An arginine-rich protein surface poses a double chemical problem. Each arginine ends in a positive charge that needs water or a polar partner, yet it reaches out on a hydrocarbon stem that can pack like a nonpolar side chain. The target here, a methyltransferase domain-containing protein from Streptomyces, mixes such arginines with leucines, alanines and prolines across its helices and neighboring loops.

Target sequence: MAEVVVPEPQDPVAPGPPVTPGQVPGGRPPGRLERLRHLAAARAVLAVAPEPESWLDVGCGRGYFCAAARRYFPYTAFDGLDATPLVEAAREVGRIEEAHRGLPEDPVTSLRLTGRYDVISLLGVRPRPGRLRAIRPILRDGGHLLVDARPDSPAALSALTAAGYRPVPPPRRRLPWQPLLARPVRVRAGR

The starting design is a helical minibinder of 87 residues: MTKEEAKKKREEVKKKIKELFEEFEKKIKGDLSQEEKEKLFDEYLDKIVDEAFEALPSFEAATEEERSDFFDTAQMYLFKLLEVFDQ

Predicted starting complex, target first:
Amino acid sequence: MAEVVVPEPQDPVAPGPPVTPGQVPGGRPPGRLERLRHLAAARAVLAVAPEPESWLDVGCGRGYFCAAARRYFPYTAFDGLDATPLVEAAREVGRIEEAHRGLPEDPVTSLRLTGRYDVISLLGVRPRPGRLRAIRPILRDGGHLLVDARPDSPAALSALTAAGYRPVPPPRRRLPWQPLLARPVRVRAGR
Amino acid sequence: MTKEEAKKKREEVKKKIKELFEEFEKKIKGDLSQEEKEKLFDEYLDKIVDEAFEALPSFEAATEEERSDFFDTAQMYLFKLLEVFDQ
Repeated sequence: MAEVVVPEPQDPVAPGPPVTPGQVPGGRPPGRLERLRHLAAARAVLAVAPEPESWLDVGCGRGYFCAAARRYFPYTAFDGLDATPLVEAAREVGRIEEAHRGLPEDPVTSLRLTGRYDVISLLGVRPRPGRLRAIRPILRDGGHLLVDARPDSPAALSALTAAGYRPVPPPRRRLPWQPLLARPVRVRAGR
Repeated sequence: MTKEEAKKKREEVKKKIKELFEEFEKKIKGDLSQEEKEKLFDEYLDKIVDEAFEALPSFEAATEEERSDFFDTAQMYLFKLLEVFDQ
């Protein structure tokens, strides 16, 4: 039971040429449409999970989505997971509480984060079945996964089903853009 | 707050959000530089989100459908803001 988690030392600040913030995913400030998409994604969660305690944004970059979502979830603990050093910058400016440098597929990362989150968002990152399977143990039972895809996208629905999720039905009223929400399928011995 | 007070609060907030959008619509028609239009958009986006937040206490007794209806309305006005800005 190794519950003490310290930041991974494998990502020291390098003196070499930095990539400009706008050249990596999540490094640029969001444009107007992306800001509205962030707010719409957060709103969709409010309808089904209005008071999550914990939220992990996978591929969080500088934490712009978390900052937008916090406007609707002021008491939720937002953490970030990102393979780039941008995740540390997000923590430094206060957009997220914990910065996790890595990928959900990394065994050390997965063990550290297992079962910790009521909500996980995967926005701006492709929802491939392997990524979705890697995220599954990180999400609490009864939790929600938020994916940047149309609710009727056959590719997204197929990837979710293959990875052990079921979609949450969209609301009856249709908006110009609606994100896809999913819940994990129960996984029990002998089921 | 009572269910009646909560519903009244949500309707009050929806009305204020509509008024904020209408203010934006009037102001953006003015003779503004692109920089001035961008600042105005940012200002009204923030005002509408902040106003929507004022309704949060009213959801303690709200159904999932009532929460969804309110936030869908608020999000509709944010998309209308962008739609008008892009014209």

It meets the target through its second and third helices. All structures and binding outcomes described here are computed, not measured.

## Variant 1: F41E

Binder Phe41, in helix 2, lies against target Arg32. With glutamate in its place, predicted affinity sinks far below that of the starting design.

No reliable bound arrangement emerges, so there are no new contacts to read. An acid beside an arginine looks attractive, but it presumably cannot replace the packing that the ring provides.

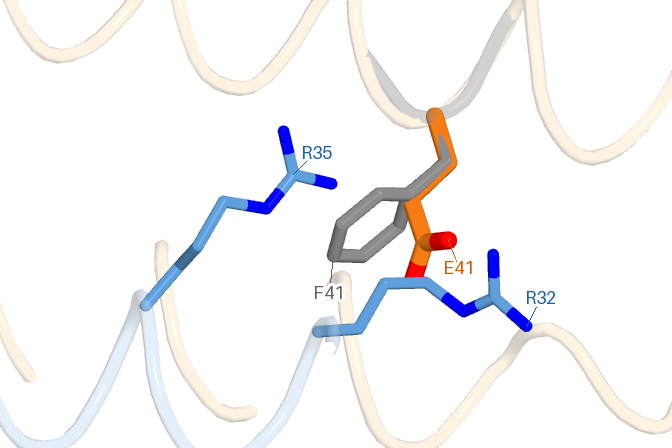
F41E overlaid on the earlier design's pose near target Arg32 and Arg35, with the old side chain gray, the new one orange and target residues blue. These views use one predicted model apiece and draw its polar contacts as dashes; some don't hold up in repeat predictions, and the text doesn't count them.

## Variant 2: E38Q

Binder Glu38, about a turn earlier in helix 2, also rests on target Arg32. The short version for E38Q: worse predicted binding.

The binder settles in a different pose, where Gln38 only grazes target Arg71 and Tyr72. Glutamine keeps the size but loses the charge, which suggests that the acid helps orient this helix.

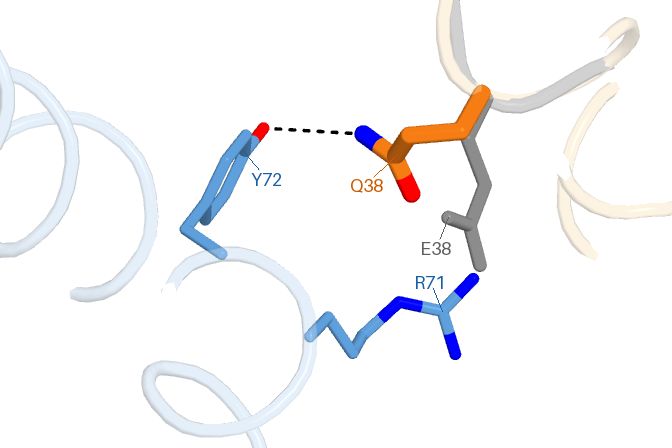
E38Q with target Arg71 and Tyr72, the old binder overlaid on the new pose.

## Variant 3: E60K

Binder Glu60, in helix 2, has no consistent contact with the target. Taken alone, the E60K variant is predicted to bind more tightly than the starting design.

Lys60 forms a salt bridge with target Glu51. The reversal probably turns a local repulsion into an attraction, even though the site is mostly basic. E60K is carried forward in the best design so far.

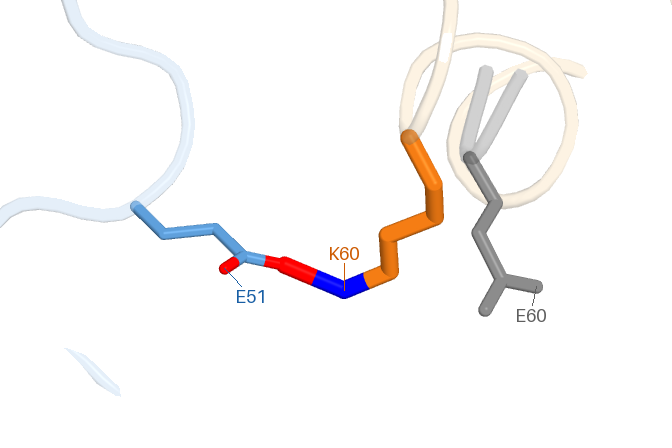
E60K with target Glu51.

## Variant 4: V49I

Binder Val49, in helix 2, nestles among target Leu39, Arg71 and Tyr72. What is modeled here is V49I, and it appears to impair binding.

Ile49 still touches Leu39 and Arg71 but loses Tyr72, and binder Leu56 comes away from target Leu46. The extra carbon may wedge the helix out of a snug fit. Valine stays.

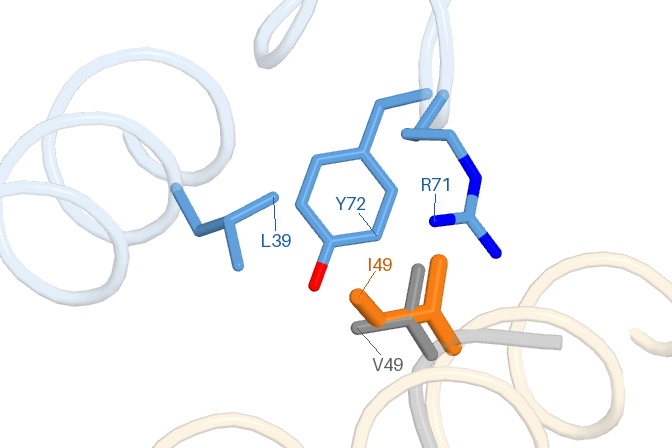
V49I with target Leu39, Arg71 and Tyr72.

## Variant 5: F71Y

Binder Phe71, in helix 3, sits against target Arg43, Leu46 and Tyr72. The F71Y variant's computed affinity falls far below that of the best design so far.

The binder can no longer be placed with confidence. Only a hydroxyl is added, so this spot likely lacks either room for it or a hydrogen-bond partner.

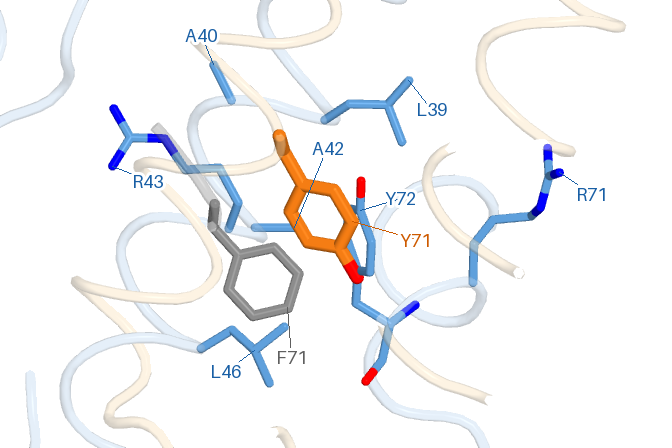
F71Y overlaid on the earlier design's pose, among target residues including Arg43, Leu46 and Tyr72.

## Variant 6: F71L

The same binder ring, touching target Arg43, Leu46 and Tyr72, now gives way to leucine. In short, F71L is predicted to bind far better.

Leu71 keeps Arg43 and Leu46 and exchanges Tyr72 for target Ala47, while binder Phe59 gains contact with target Leu46. A smaller side chain that is still nonpolar plausibly lets the helices seat more closely. F71L joins E60K in the best design so far.

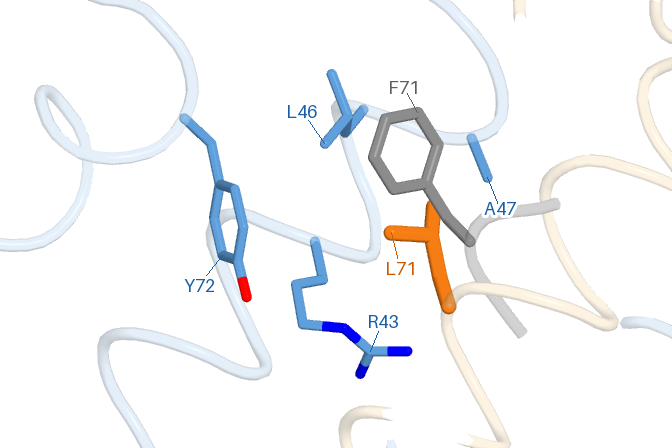
F71L with target Arg43, Leu46, Ala47 and Tyr72.

## Variant 7: E38Q+T73W+F79M

In the best design so far, binder Glu38 forms a salt bridge with target Arg32. In helix 3, Thr73 has no steady partner and Phe79 covers target Leu36. Taken together, the three mutations are expected to loosen binding greatly.

Gln38 holds Arg32 by a hydrogen bond instead, Trp73 finds no lasting contact, and Met79 shifts to target Leu175, Pro176 and Trp177. Binder Asp46 gains a salt bridge to target Arg35, while binder Leu82 leaves target Leu33. The lost charge and altered packing may both matter, but their shares cannot be separated.

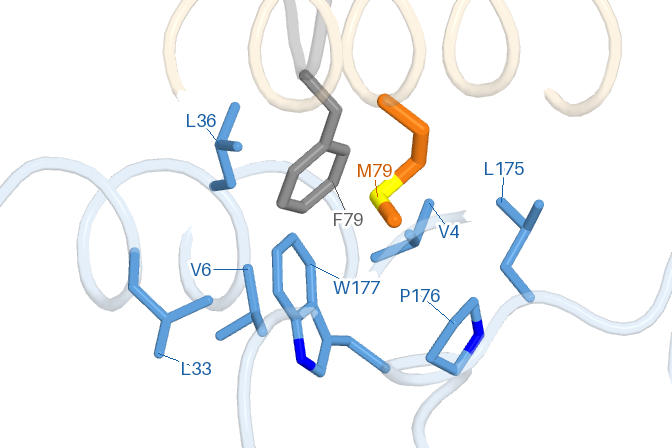
F79M with target residues including Leu36, Leu175, Pro176 and Trp177.

## Variant 8: R67K+Q75I+L82D

All three positions lie in binder helix 3. Arg67 touches target Ala47 and hydrogen-bonds to its backbone, Gln75 lies against target Ala40 and Arg43, and Leu82 meets target Arg32, Leu33 and Leu36. When modeled, this combination appears to impair binding severely.

No dependable pose results. Placing aspartate against two leucines is a plausible cause, though the other mutations could also contribute.

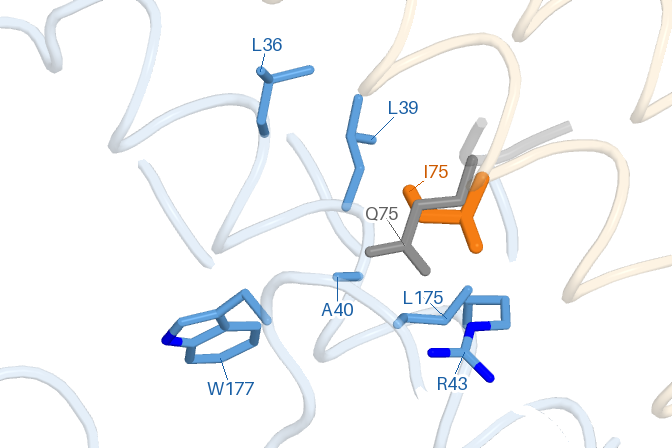
Q75I with target residues including Leu36, Ala40 and Arg43.

## Variant 9: L71K+T73S+L82F

Binder Leu71 contacts target Arg43, Leu46 and Ala47, binder Thr73 has no regular partner, and binder Leu82 contacts target Arg32, Leu33 and Leu36. With all three replaced, predicted affinity drops far below that of the best design so far.

The bound arrangement is uncertain. Lysine would bring a positive charge next to target Arg43, and phenylalanine may crowd position 82, but neither is tested alone.

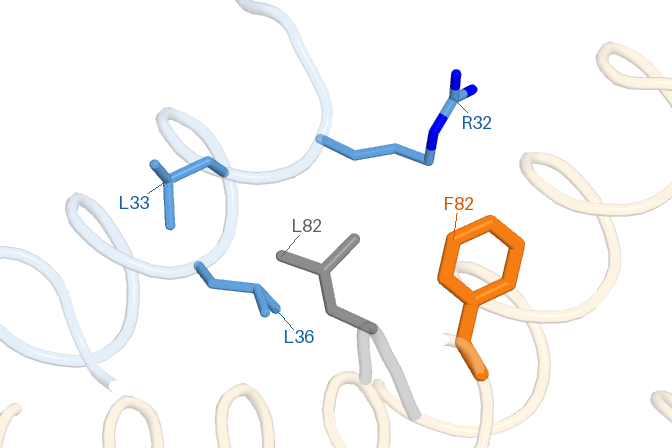
L82F overlaid on the earlier design's pose, with target Arg32, Leu33 and Leu36.

## Variant 10: Q75E

Binder Gln75 rests on target Ala40 and Arg43. The short version for Q75E: much worse computed binding.

Glu75 forms a salt bridge with Arg43 and touches target Ala40 and Leu175. Target Leu36 gains binder Leu78 as a neighbor but loses binder Leu45. These contacts do not readily explain so large a loss. One possibility is that stripping water from the carboxylate costs more than the salt bridge returns.

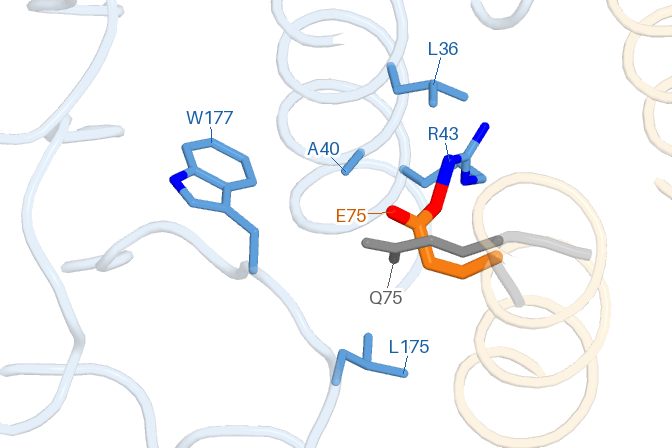
Q75E with target residues including Ala40, Arg43 and Leu175.

## Variant 11: K80G

Binder Lys80, in helix 3, makes no persistent contact with the target. On its own, K80G is predicted to make binding far less tight than in the best design so far.

The pose changes, and Gly80 merely brushes target Pro176 and Trp177. Glycine favors helices poorly, so it may destabilize the segment that presents binder Phe79 and Leu82.

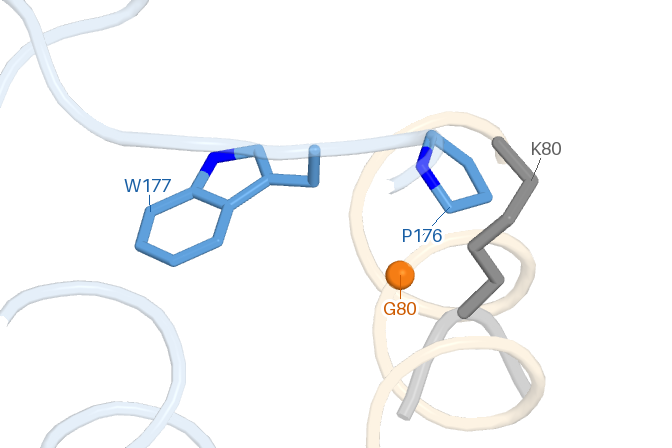
K80G with target Pro176 and Trp177, the old binder overlaid on the new pose.

## Variant 12: V13S+F53V+L56Q

Binder Val13, in helix 1, has no stable target contact. In helix 2, Phe53 leans on target Pro74, and Leu56 on target Leu46 and Tyr72. What is modeled is the triple mutation, and it appears to enhance binding.

Ser13 remains without a target partner, and Val53 packs against Tyr72. Gln56 keeps Leu46 and hydrogen-bonds to the backbone of Tyr72. Binder Glu64 gains a salt bridge with target Arg183, as binder Glu65 loses one with target Arg172. A better fit around Tyr72 is a reasonable inference, though no single mutation can take the credit. All three are carried forward.

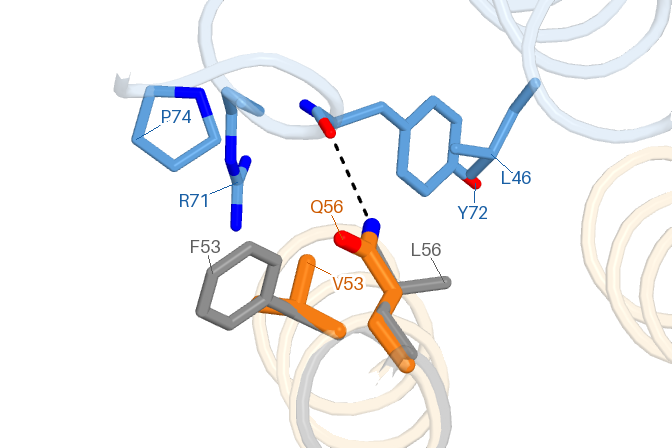
L56Q and F53V with target Leu46, Arg71, Tyr72 and Pro74.

## Variant 13: E65A

Binder Glu65, in helix 3, now has no steady partner on the target. The E65A variant's predicted affinity stays about level with that of the best design so far.

Ala65 has no partner either. Alanine suits a helix, and the acid seems dispensable here. The mutation is not kept.

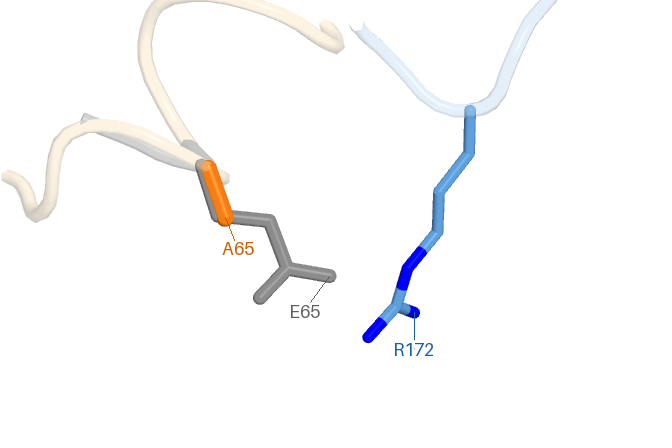
E65A with target Arg172.

## Variant 14: F41D+S68Y+M76D

Binder Phe41 lies on target Arg32. In helix 3, Ser68 skims target Ala47 and Pro171, and Met76 just reaches target Arg173 and Leu175. In brief, the prediction for this trio is worse binding.

Asp41 hardly meets Arg32. Tyr68 packs against target Ala44, Ala47 and Pro171 and hydrogen-bonds to the Ala44 backbone, while Asp76 forms a salt bridge with Arg173. Binder Leu45, Asp72 and Gln75 lose their packing on target Leu36, Pro171 and Arg43, respectively. The lost packing may outweigh the additions, in keeping with F41E, but the individual effects are unresolved.

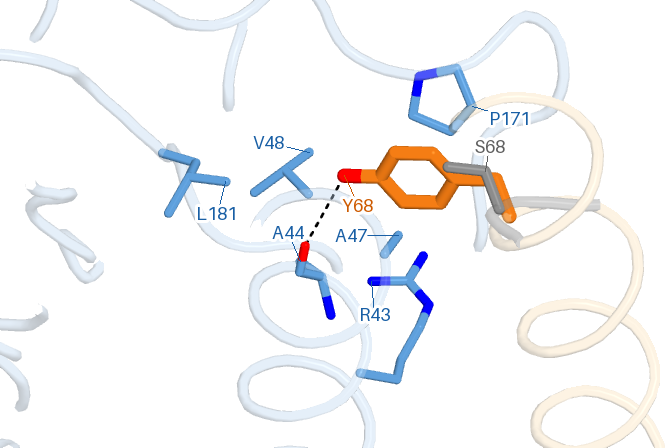
S68Y with target residues including Ala44, Ala47 and Pro171.

## Variant 15: L71Y

Binder Leu71 sits among target Arg43, Leu46 and Ala47. Taken alone, the L71Y variant is expected to bind far less tightly than the best design so far.

As with F71Y, no trustworthy pose appears. The same result in two backgrounds supports the idea that tyrosine is too long or too polar for this spot.

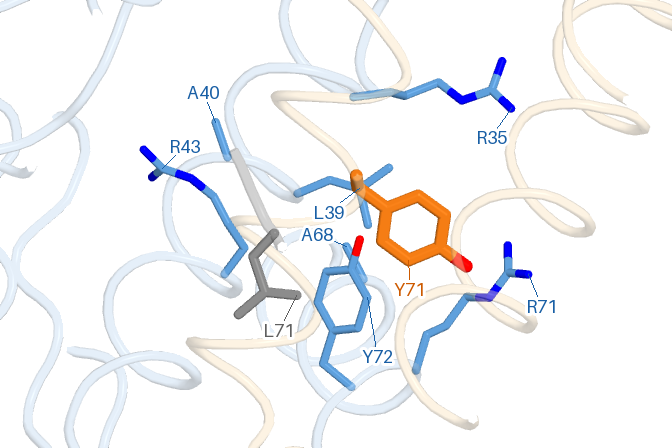
L71Y overlaid on the earlier design's pose, among target residues including Leu39, Arg43 and Tyr72.

## Variant 16: F59Y+L78M+F85Q

Binder Phe59, in helix 2, contacts target Leu46. In helix 3, Leu78 lightly touches target Leu36, Leu39 and Tyr72, and Phe85 rests on target Arg32. Modeled together, these mutations appear to weaken binding greatly.

The complex is too uncertain to yield contacts. Making two packing phenylalanines more polar could be responsible, although a role for Met78 cannot be excluded.

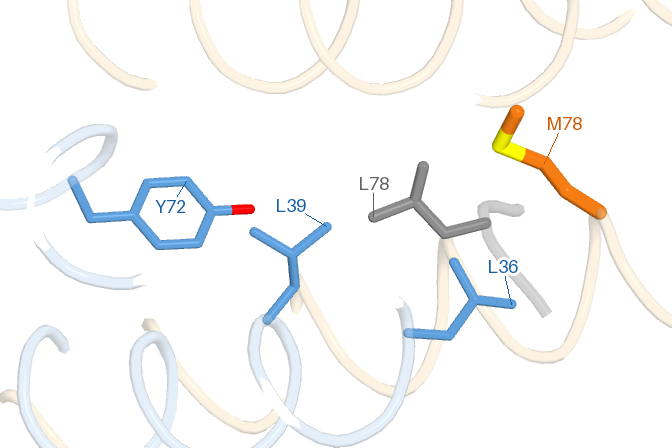
L78M overlaid on the earlier design's pose, with target Leu36, Leu39 and Tyr72.

## The resulting design

The best design overall is variant 12, which carries V13S+F53V+L56Q+E60K+F71L and is predicted to bind far better than the start, in a confidently modeled pose.

Its sequence: MTKEEAKKKREESKKKIKELFEEFEKKIKGDLSQEEKEKLFDEYLDKIVDEAVEAQPSFKAATEEERSDFLDTAQMYLFKLLEVFDQ

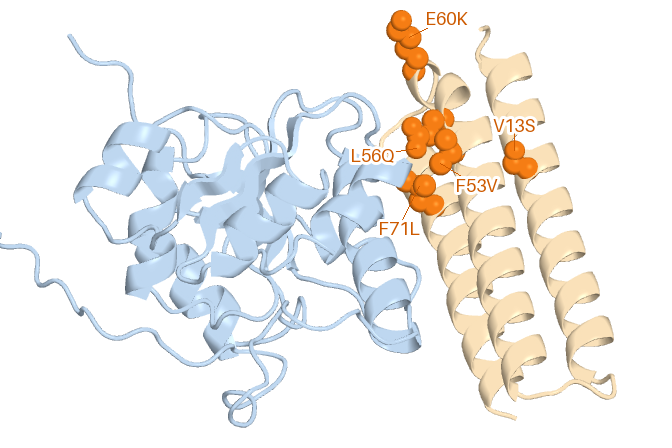
The whole final complex, with the target pale blue, the binder pale orange and side chains that differ from the start as orange spheres.

## What this target wants

The predictions favor closely fitted nonpolar side chains along two binder helices. At position 71, facing target Arg43, Leu46 and Ala47, leucine does much better than phenylalanine, and tyrosine much worse than either. At position 49, valine is preferred to isoleucine. Binder Phe41 and Phe85 pack against target Arg32, binder Leu45, Phe79 and Leu82 cover target Leu36, and binder Phe59 meets target Leu46, although of this group only Phe41 is tested alone. Binder Val53 and Gln56, beside target Tyr72, are favored as a set with Ser13.

Around this packing, the models favor charges matched to their immediate neighbors. Binder Glu38 pairs with target Arg32, and binder Asp42, Asp46, Asp50, Glu64, Asp69 and Asp72 engage other arginines. Position 60, near target Glu51, prefers lysine to glutamate. Position 75 does better as neutral glutamine, which in the final model hydrogen-bonds to the backbone of target Leu36 and Ala40.

The predictions argue against extra bulk at binder positions 49 and 71, glycine at position 80 within helix 3, and acids at positions 41 and 75, even though each of those two has an arginine within reach.